Our target was the ribonuclease VapC32 from Mycobacterium tuberculosis: MILVDTSVWIEHLRAADARLVELLGDDEAGCHPLVIEELALGSIKQRDVVLDLLANLYQFPVVTHDEVLRLVGRRRLWGRGLGAVDANLLGSVALVGGARLWTRDKRLKAACAESGVALAEEVS

Our starting binder was a nanobody of 116 residues: QLQLVESGGGLVQAGGSMRLSCAASGTSFAIARGWHRQAPGKQRELVAKISTSSTYYDDSVKGRFTISRDNTKNTVYLQMNSLKVEDTAVYYCAAITLANPQKTYWGQGTQVTVSS

Modelled complex:
């Protein structure tokens, strides 16, 4: 199961991403409630339909406030330009066995490598 | 490839009822489905649509038509009650997917004829 972050969804909604199409076809693309919240703040075509389809994907668990703070301290995630959603996604992927994170954000990628969170293969 | 097959159309008297079905096959994607209709000489118009959390109805059918789904059969239904002659049209199932959110997929259509 691959957690697909906001940056990947945004690009896919503009122009279909062949890798994401493959993951959707294999039922390996997952979503996150906080990613849906970030997308909902954007300008997307067929907004209500798209948001509802995203909610029908596998949903990664949301990490609690206290667990996020413990993760940030333990993994030294502070001071790197990560957002609150990024930190939650890191914790969420770690809770699901065999899961990987797909992101275009270099800072989040670096945090994943240092935290032992697996990254999905990138499209070059 | 996503395939949509409509069924359940035919001839019905005004004031009668009819249920249309739209079966989807050839995809494991989550899809949003709706019903459109096209009367002779008219443009195709949205009648109803259903998503995971919400439904929409055109004002001309609100209170008379109900859209629903059965996820175990991957099928969407349109229950049409209190039918009027003006409801006579070819009814089309439509779908939108996350895999290609810019494209609408269409079924072949099923004829609904309401006689006075």
């Amino acid at each position: 199961m691959i957690l697909v972050d906001t940056s990947v969804w945004i690009e896919h909604l503009r122009a279909a991403d062949a890798r994401l199409v493959e993951l959707l076809g294999d039922d390996e693309a997952g979503c996150h409630p906080l990613v849906i919240e970030e997308l909902a703040l954007g300008s997307i075509k067929q907004r209500d339909v798209v948001l509802d389809l995203l909610a029908n994907l596998y949903q990664f668990p949301v990490v609690t406030h206290d667990e996020v703070l413990r993760l940030v301290g333990r993994r030294r995630l502070w001071g790197r330009g990560l957002g609150a959603v990024d930190a939650n996604l890191l914790g969420s992927v770690a809770l699901v066995g065999g899961a990987r994170l797909w992101t275009r954000d270099k800072r989040l990628k670096a945090a994943c490598a240092e935290s032992g969170v697996a990254l999905a293969e990138e499209v070059s | 490839q996503l395939q949509l097959v409509e069924s359940g159309g035919g001839l019905v008297q005004a004031g009668g009822s009819m249920r249309l079905s739209c079966a989807a096959s050839g995809t494991s994607f989550a899809i949003a489905r709706g019903w459109h209709r096209q009367a002779p000489g008219k443009q195709r118009e949205l009648v109803a649509k259903i998503s995971t959390s919400s439904t929409y109805y055109d004002d001309s059918v609100k209170g008379r038509f109900t859209i629903s789904r059965d996820n175990t059969k991957n099928t969407v239904y349109l229950q049409m009650n209190s039918l009027k002659v003006e409801d006579t049209a070819v009814y089309y199932c439509a779908a939108i997917t996350l895999a290609n959110p810019q494209k609408t997929y269409w079924g072949q259509g099923t004829q609904v004829t309401v006689s006075s």

The site was mostly helical. The nanobody's CDR1 loop lay against target Leu24, Gly25 and Leu53, while CDR2 hydrogen-bonded to target Asp52. CDR3 reached target His12 and Leu13 and set its Leu98 against a cluster of leucines.

Everything here was computed rather than measured: we judged binding from predicted structures of the complex and their interfaces. Residues are numbered sequentially along each chain, not by an antibody scheme.

## Round 1: Ala32

The model said that changing binder Ala32 to Gly left the interface about as strong as before. This CDR1 methyl group had rested on target Leu53, whereas glycine only grazed Leu53 and Val49. A new hydrogen bond from binder Thr52 to target Asn56 may have compensated. We kept alanine.

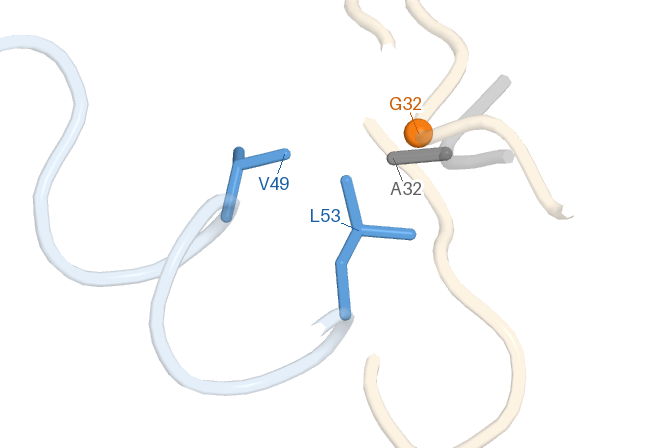
Binder Ala32 to Gly, with the old side chain in gray, the new in orange, and target Val49 and Leu53 in blue. The close-ups each come from a single predicted structure, whose polar contacts are dashed; the description keeps to bonds found in a majority of the models.

## Round 2: Ser54

Binder Ser54 to Leu: predicted binding improved over the running best. This CDR2 serine had no steady partner, but leucine lay against target Asp48 and Val49, and binder Lys49 also settled onto Val49. The added nonpolar contact probably outweighed some lost contact with target Asp52. We carried leucine forward.

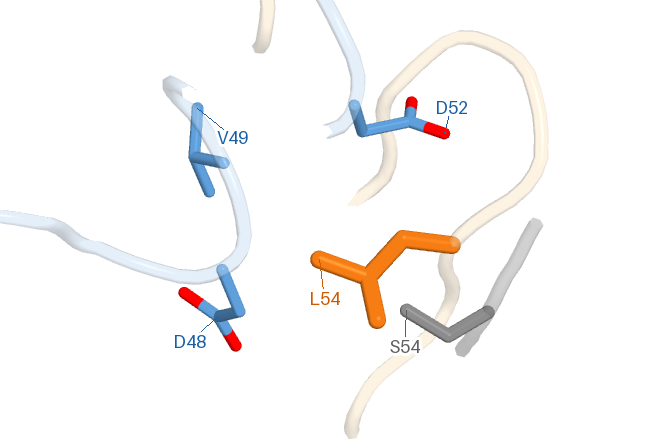
Binder Ser54 to Leu, with target Asp48, Val49 and Asp52.

## Round 3: Ala99 and Asn100

The predicted effect of binder Ala99 to Phe with Asn100 to Ile was much weaker binding. In CDR3, alanine had sat against target Val21, and asparagine had brushed Ala16. Neither replacement could be placed with confidence, so crowding is only a guess, and we cannot blame either alone. We dropped both.

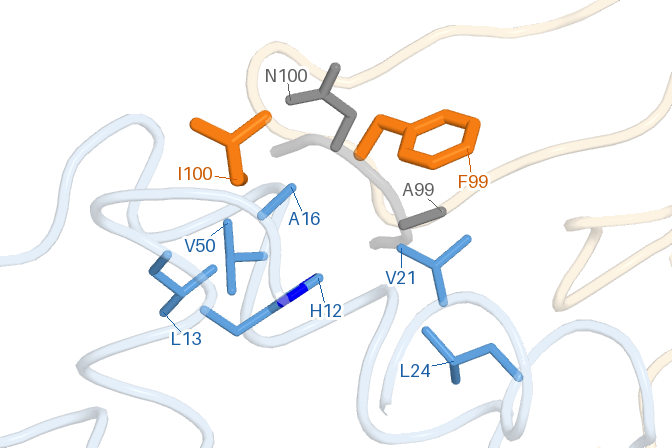
Binder Ala99 to Phe and Asn100 to Ile, with target His12, Leu13, Ala16, Val21, Leu24 and Val50.

## Round 4: Ser28 and Thr104

Binder Ser28 to Tyr with Thr104 to Arg, compared with the running best, was predicted to reduce affinity. In CDR1, tyrosine lost serine's faint contact with target Gly25. In CDR3, arginine merely skimmed target Gln46, as threonine had. Such marginal contacts hardly explain the decline. Neither edit was kept.

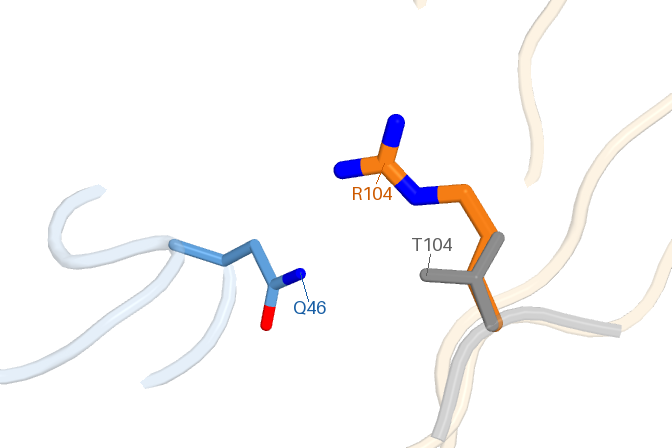
Binder Thr104 to Arg, with target Gln46.

## Round 5: Gln102

As for Gln102 to Trp in CDR3, the binder ended up binding worse in the model. Glutamine had hydrogen-bonded to the backbone of target Leu13. Tryptophan spread over Leu13, Ala15 and Ala16 without that bond, and binder Pro101 lost contact with target His12. Extra surface apparently could not replace a compact polar fit, so glutamine stayed.

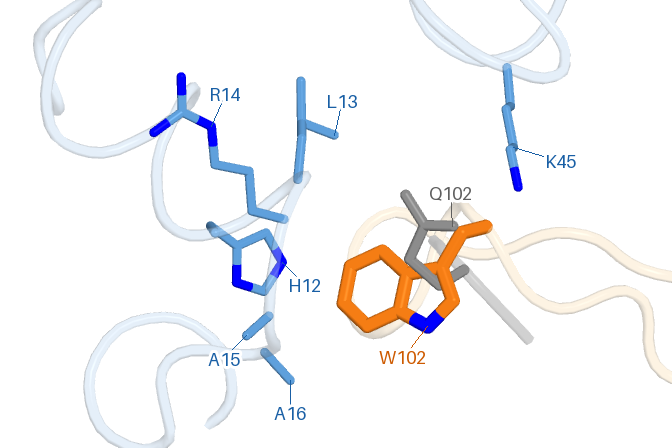
Binder Gln102 to Trp, with target His12 through Ala16 and Lys45.

## Round 6: Pro101

There was reason to expect that binder Pro101 to Val made binding neither stronger nor weaker. This CDR3 proline had leaned on target His12 and Leu13, and valine leaned on Leu13 and Val50. One small nonpolar side chain seemed able to stand in for another. The running best kept proline.

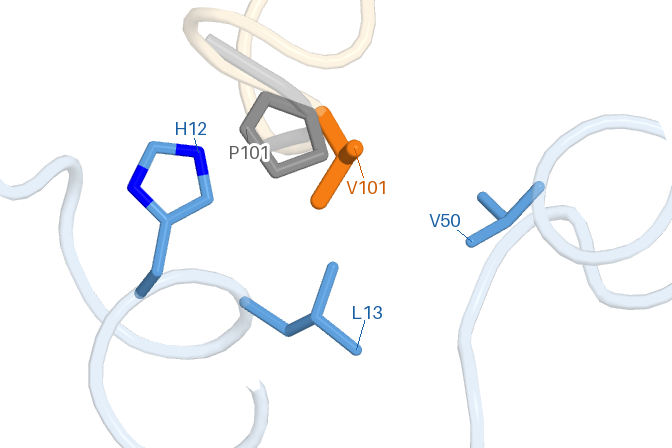
Binder Pro101 to Val, with target His12, Leu13 and Val50.

## Round 7: Lys49

The model said that binder Lys49 to Asn weakened the interface. This CDR2 lysine had done two jobs, forming a salt bridge with target Asp48 and lying against Val49. Asparagine, shorter and neutral, lost the bridge and hardly reached Val49. Charge and reach probably both mattered, and we retained lysine.

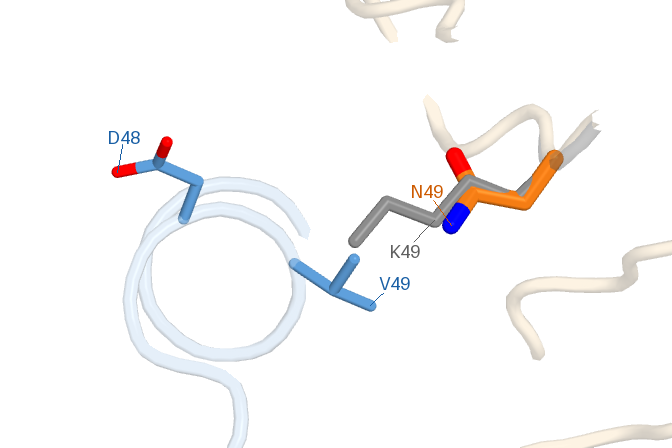
Binder Lys49 to Asn, with target Asp48 and Val49.

## Round 8: Ile96

Binder Ile96 to Thr: computed binding deteriorated versus the running best. This CDR3 isoleucine had rested against target Gln46. Threonine kept that contact, added a hydrogen bond to it and reached target Val49, which binder Leu54 let go of. The contacts offered no clear explanation, though burying a hydroxyl can be costly. Isoleucine stayed.

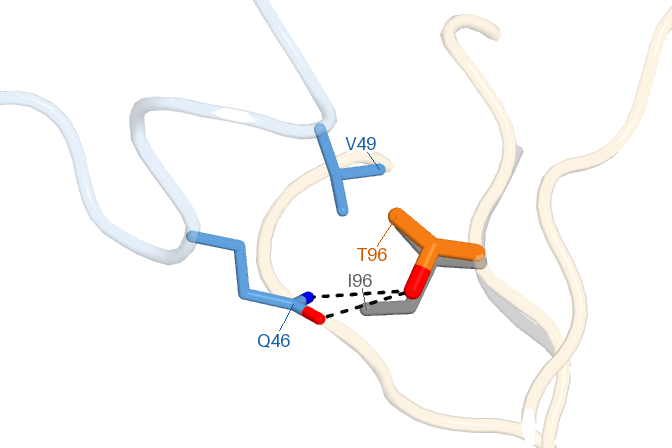
Binder Ile96 to Thr, with target Gln46 and Val49.

## Round 9: Pro101

The expected effect of binder Pro101 to Gln was far weaker binding. Glutamine gained hydrogen bonds to target Gln46 and the Leu13 backbone, while losing proline's contact with His12. But valine had lost His12 too, without harm. More plausibly, a long, flexible, polar side chain fitted poorly beside Leu13. We kept proline.

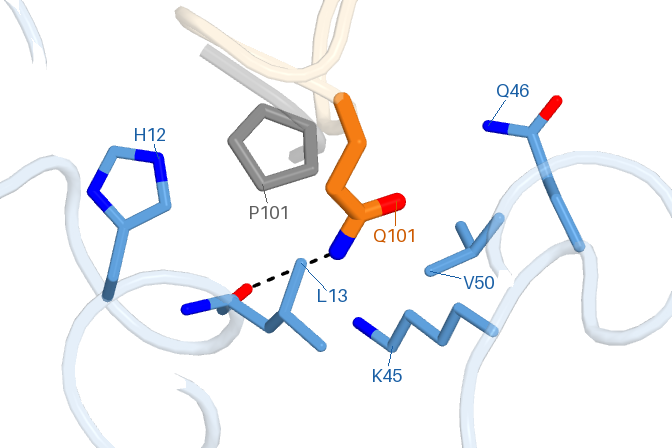
Binder Pro101 to Gln, with target His12, Leu13, Lys45, Gln46 and Val50.

## Round 10: Ala30 and Ser53

Binder Ala30 to Asn with Ser53 to Arg, compared with the running best, was predicted to enhance affinity. In CDR1, alanine had only grazed target Leu53 and Asn56. Asparagine nestled against both, hydrogen-bonding to Asn56 and the Leu53 backbone.

In CDR2, serine had already hydrogen-bonded to target Asp52. Arginine's positive charge added a salt bridge there, and its length let it touch target Ala55 and bond to Asn56. Either edit, or both, could have supplied the gain, and both went forward.

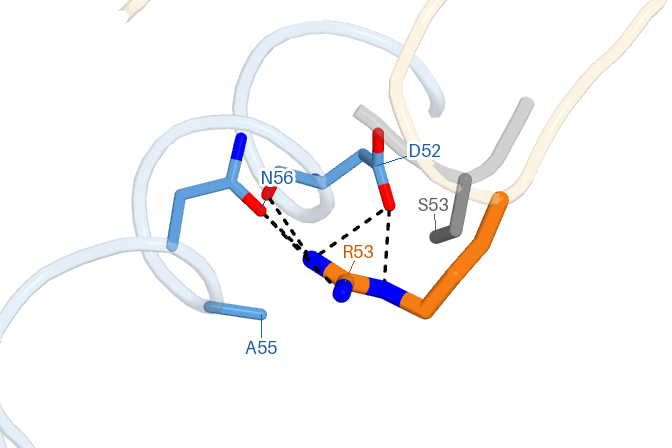
Binder Ser53 to Arg, with target Asp52, Ala55 and Asn56.

## Round 11: Gln102

As for Gln102 to Asn, the binder was predicted to end up binding about as well as before. The shorter amide gave up packing against target Arg14 but still hydrogen-bonded to the backbones of Leu13 and Arg14. That suggested the amide mattered more than its exact reach. Glutamine remained.

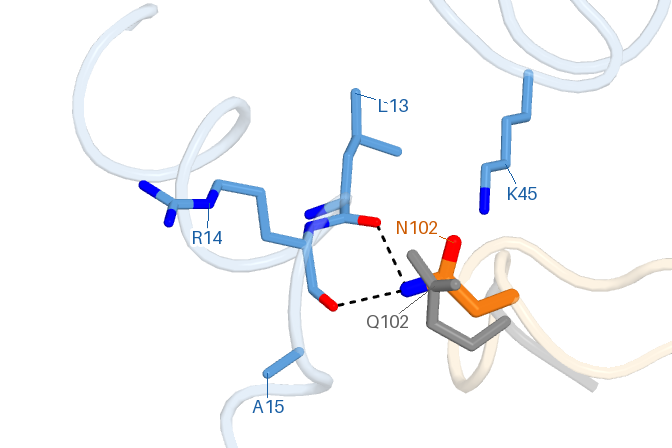
Binder Gln102 to Asn, with target Leu13, Arg14, Ala15 and Lys45.

## Round 12: Arg53

There was reason to expect that binder Arg53 to Ile made binding much weaker. Isoleucine scarcely touched target Asp52, giving up the salt bridge, the hydrogen bonds and the contacts with Ala55 and Asn56. Binder Asn30 lost its hydrogen bonds too. A branched hydrocarbon apparently disrupted this whole polar network, and we kept arginine.

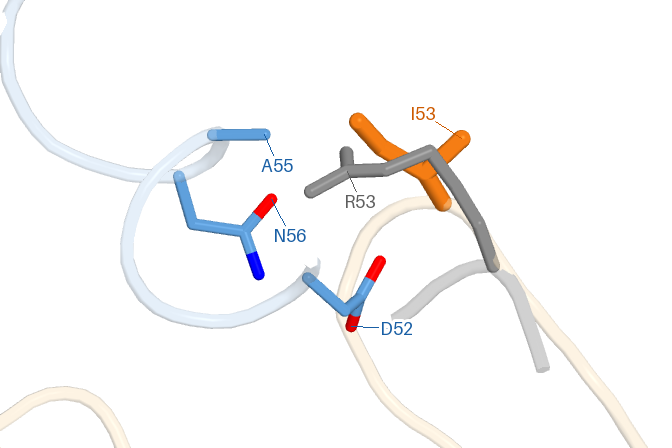
Binder Arg53 to Ile, with target Asp52, Ala55 and Asn56.

## Round 13: Ala32

The model said that binder Ala32 to Gly now weakened the interface. By this point alanine rested on both target Val49 and Leu53, which glycine only brushed, and the edit also cost binder Arg53 its packing against target Asp52. Remember that this edit was neutral earlier: the methyl's value seemed to depend on its surroundings. Alanine stayed.

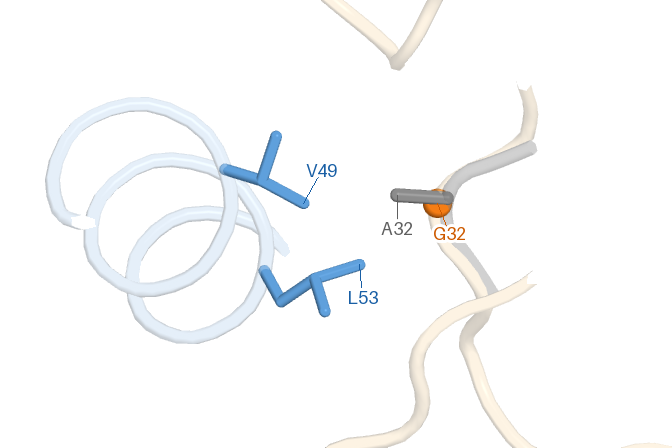
Binder Ala32 to Gly, with target Val49 and Leu53.

## Round 14: Asn30

Binder Asn30 to Gly: predicted binding deteriorated sharply versus the running best. The hydrogen bonds and packing with target Leu53 and Asn56 dwindled to a faint touch on Leu53, and binder Arg53 loosened against target Asp52 and Ala55. Positions 30 and 53 appeared to support each other, although glycine's flexibility may also have hurt. We retained asparagine.

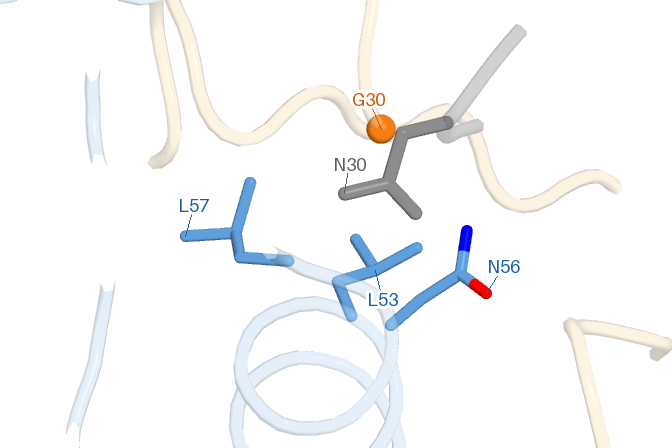
Binder Asn30 to Gly, with target Leu53, Asn56 and Leu57.

## Round 15: Thr52

The predicted effect of binder Thr52 to Tyr was stronger binding. This CDR2 threonine had touched and hydrogen-bonded to target Asn56. Tyrosine lay across target Asp52, Ala55 and Asn56, keeping its backbone bond to Asp52, and the backbone of binder Leu54 added another. The broad ring and new bond probably outweighed hydrogen bonds lost by binder Asn30 and Arg53. Tyrosine went forward.

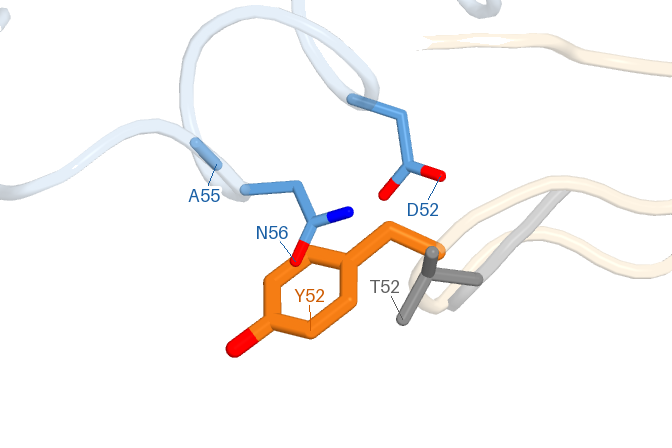
Binder Thr52 to Tyr, with target Asp52, Ala55 and Asn56.

## Round 16: Gln102

Binder Gln102 to Trp, compared with the running best, was again predicted to reduce affinity. This time tryptophan kept the bond to the target Leu13 backbone and reached Lys45, but lost glutamine's bond to the His12 backbone and its contact with Arg14. Binder Pro101 again came off target His12, suggesting that the bulky ring disturbed the loop. Glutamine stayed.

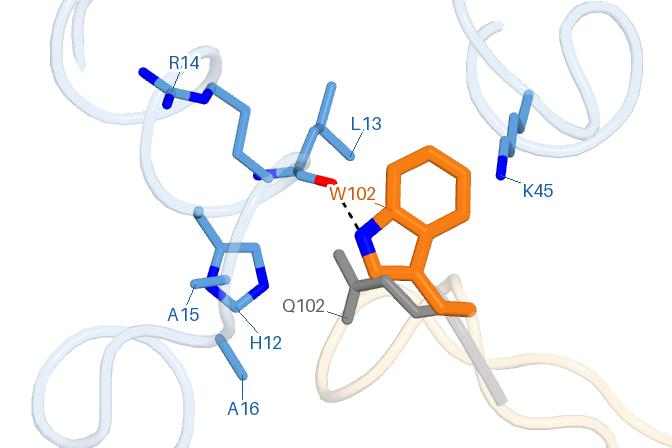
Binder Gln102 to Trp, with target His12 through Ala16 and Lys45.

## Round 17: Tyr52

As for Tyr52 to Ser, the binder ended up binding far worse in the model. Serine hydrogen-bonded to target Asn56, and binder Asn30 recovered its bonds. But the ring's packing across target Asp52, Ala55 and Asn56 vanished, along with binder Leu54's backbone bond to Asp52. Covering this helix seemed worth more than the recovered bonds, so we kept tyrosine.

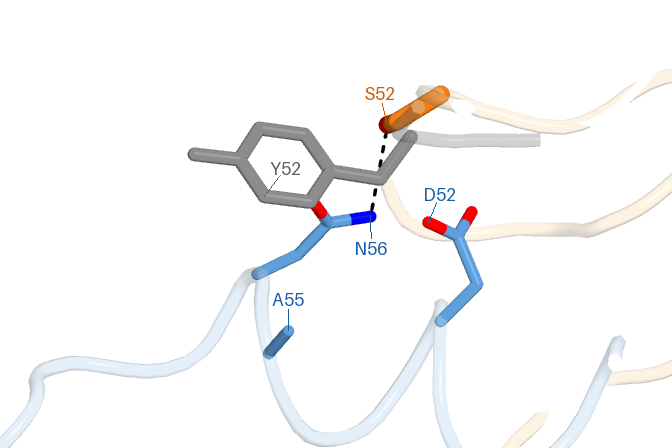
Binder Tyr52 to Ser, with target Asp52, Ala55 and Asn56.

## What this target wants

The best design came from round 15 and combined Ala30 to Asn, Thr52 to Tyr, Ser53 to Arg and Ser54 to Leu. Its interface was modelled with confidence, and its predicted binding was far better than at the start.

Here is its sequence: QLQLVESGGGLVQAGGSMRLSCAASGTSFNIARGWHRQAPGKQRELVAKISYRLTYYDDSVKGRFTISRDNTKNTVYLQMNSLKVEDTAVYYCAAITLANPQKTYWGQGTQVTVSS

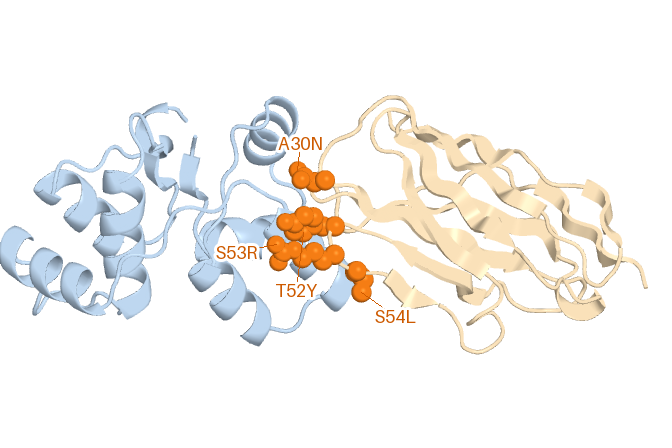
The whole final complex, with the target in pale blue, the binder in pale orange, and side chains that differ from the start as orange spheres.

The predictions favored a CDR2 that gripped the target helix from Asp48 to Asn56. That meant a long, positive side chain at binder position 49, an aromatic ring at 52 and leucine at 54, with the backbone of 52 through 54 bonded to target Asp52. They also favored Arg53 over isoleucine and, in CDR1, Asn30 and Ala32 over glycine. Those comparisons preceded Tyr52, however, and in the final model Arg53 held only its backbone bond, while Asn30 had lost its hydrogen bonds.

In CDR3, the predictions favored isoleucine at 96, a compact nonpolar residue at 101, and an amide at 102 facing the target backbone around Leu13. Binder Leu98 remained against target Leu53, Leu54 and Leu57, though no edit tested it.

They disfavored the bulky pair at binder positions 99 and 100, tyrosine at 28 paired with arginine at 104, and tryptophan at 102. They also warned against trading a nonpolar fit for hydrogen bonds: Ser52, Thr96 and Gln101 each gave the binder a new one, and each lowered predicted binding.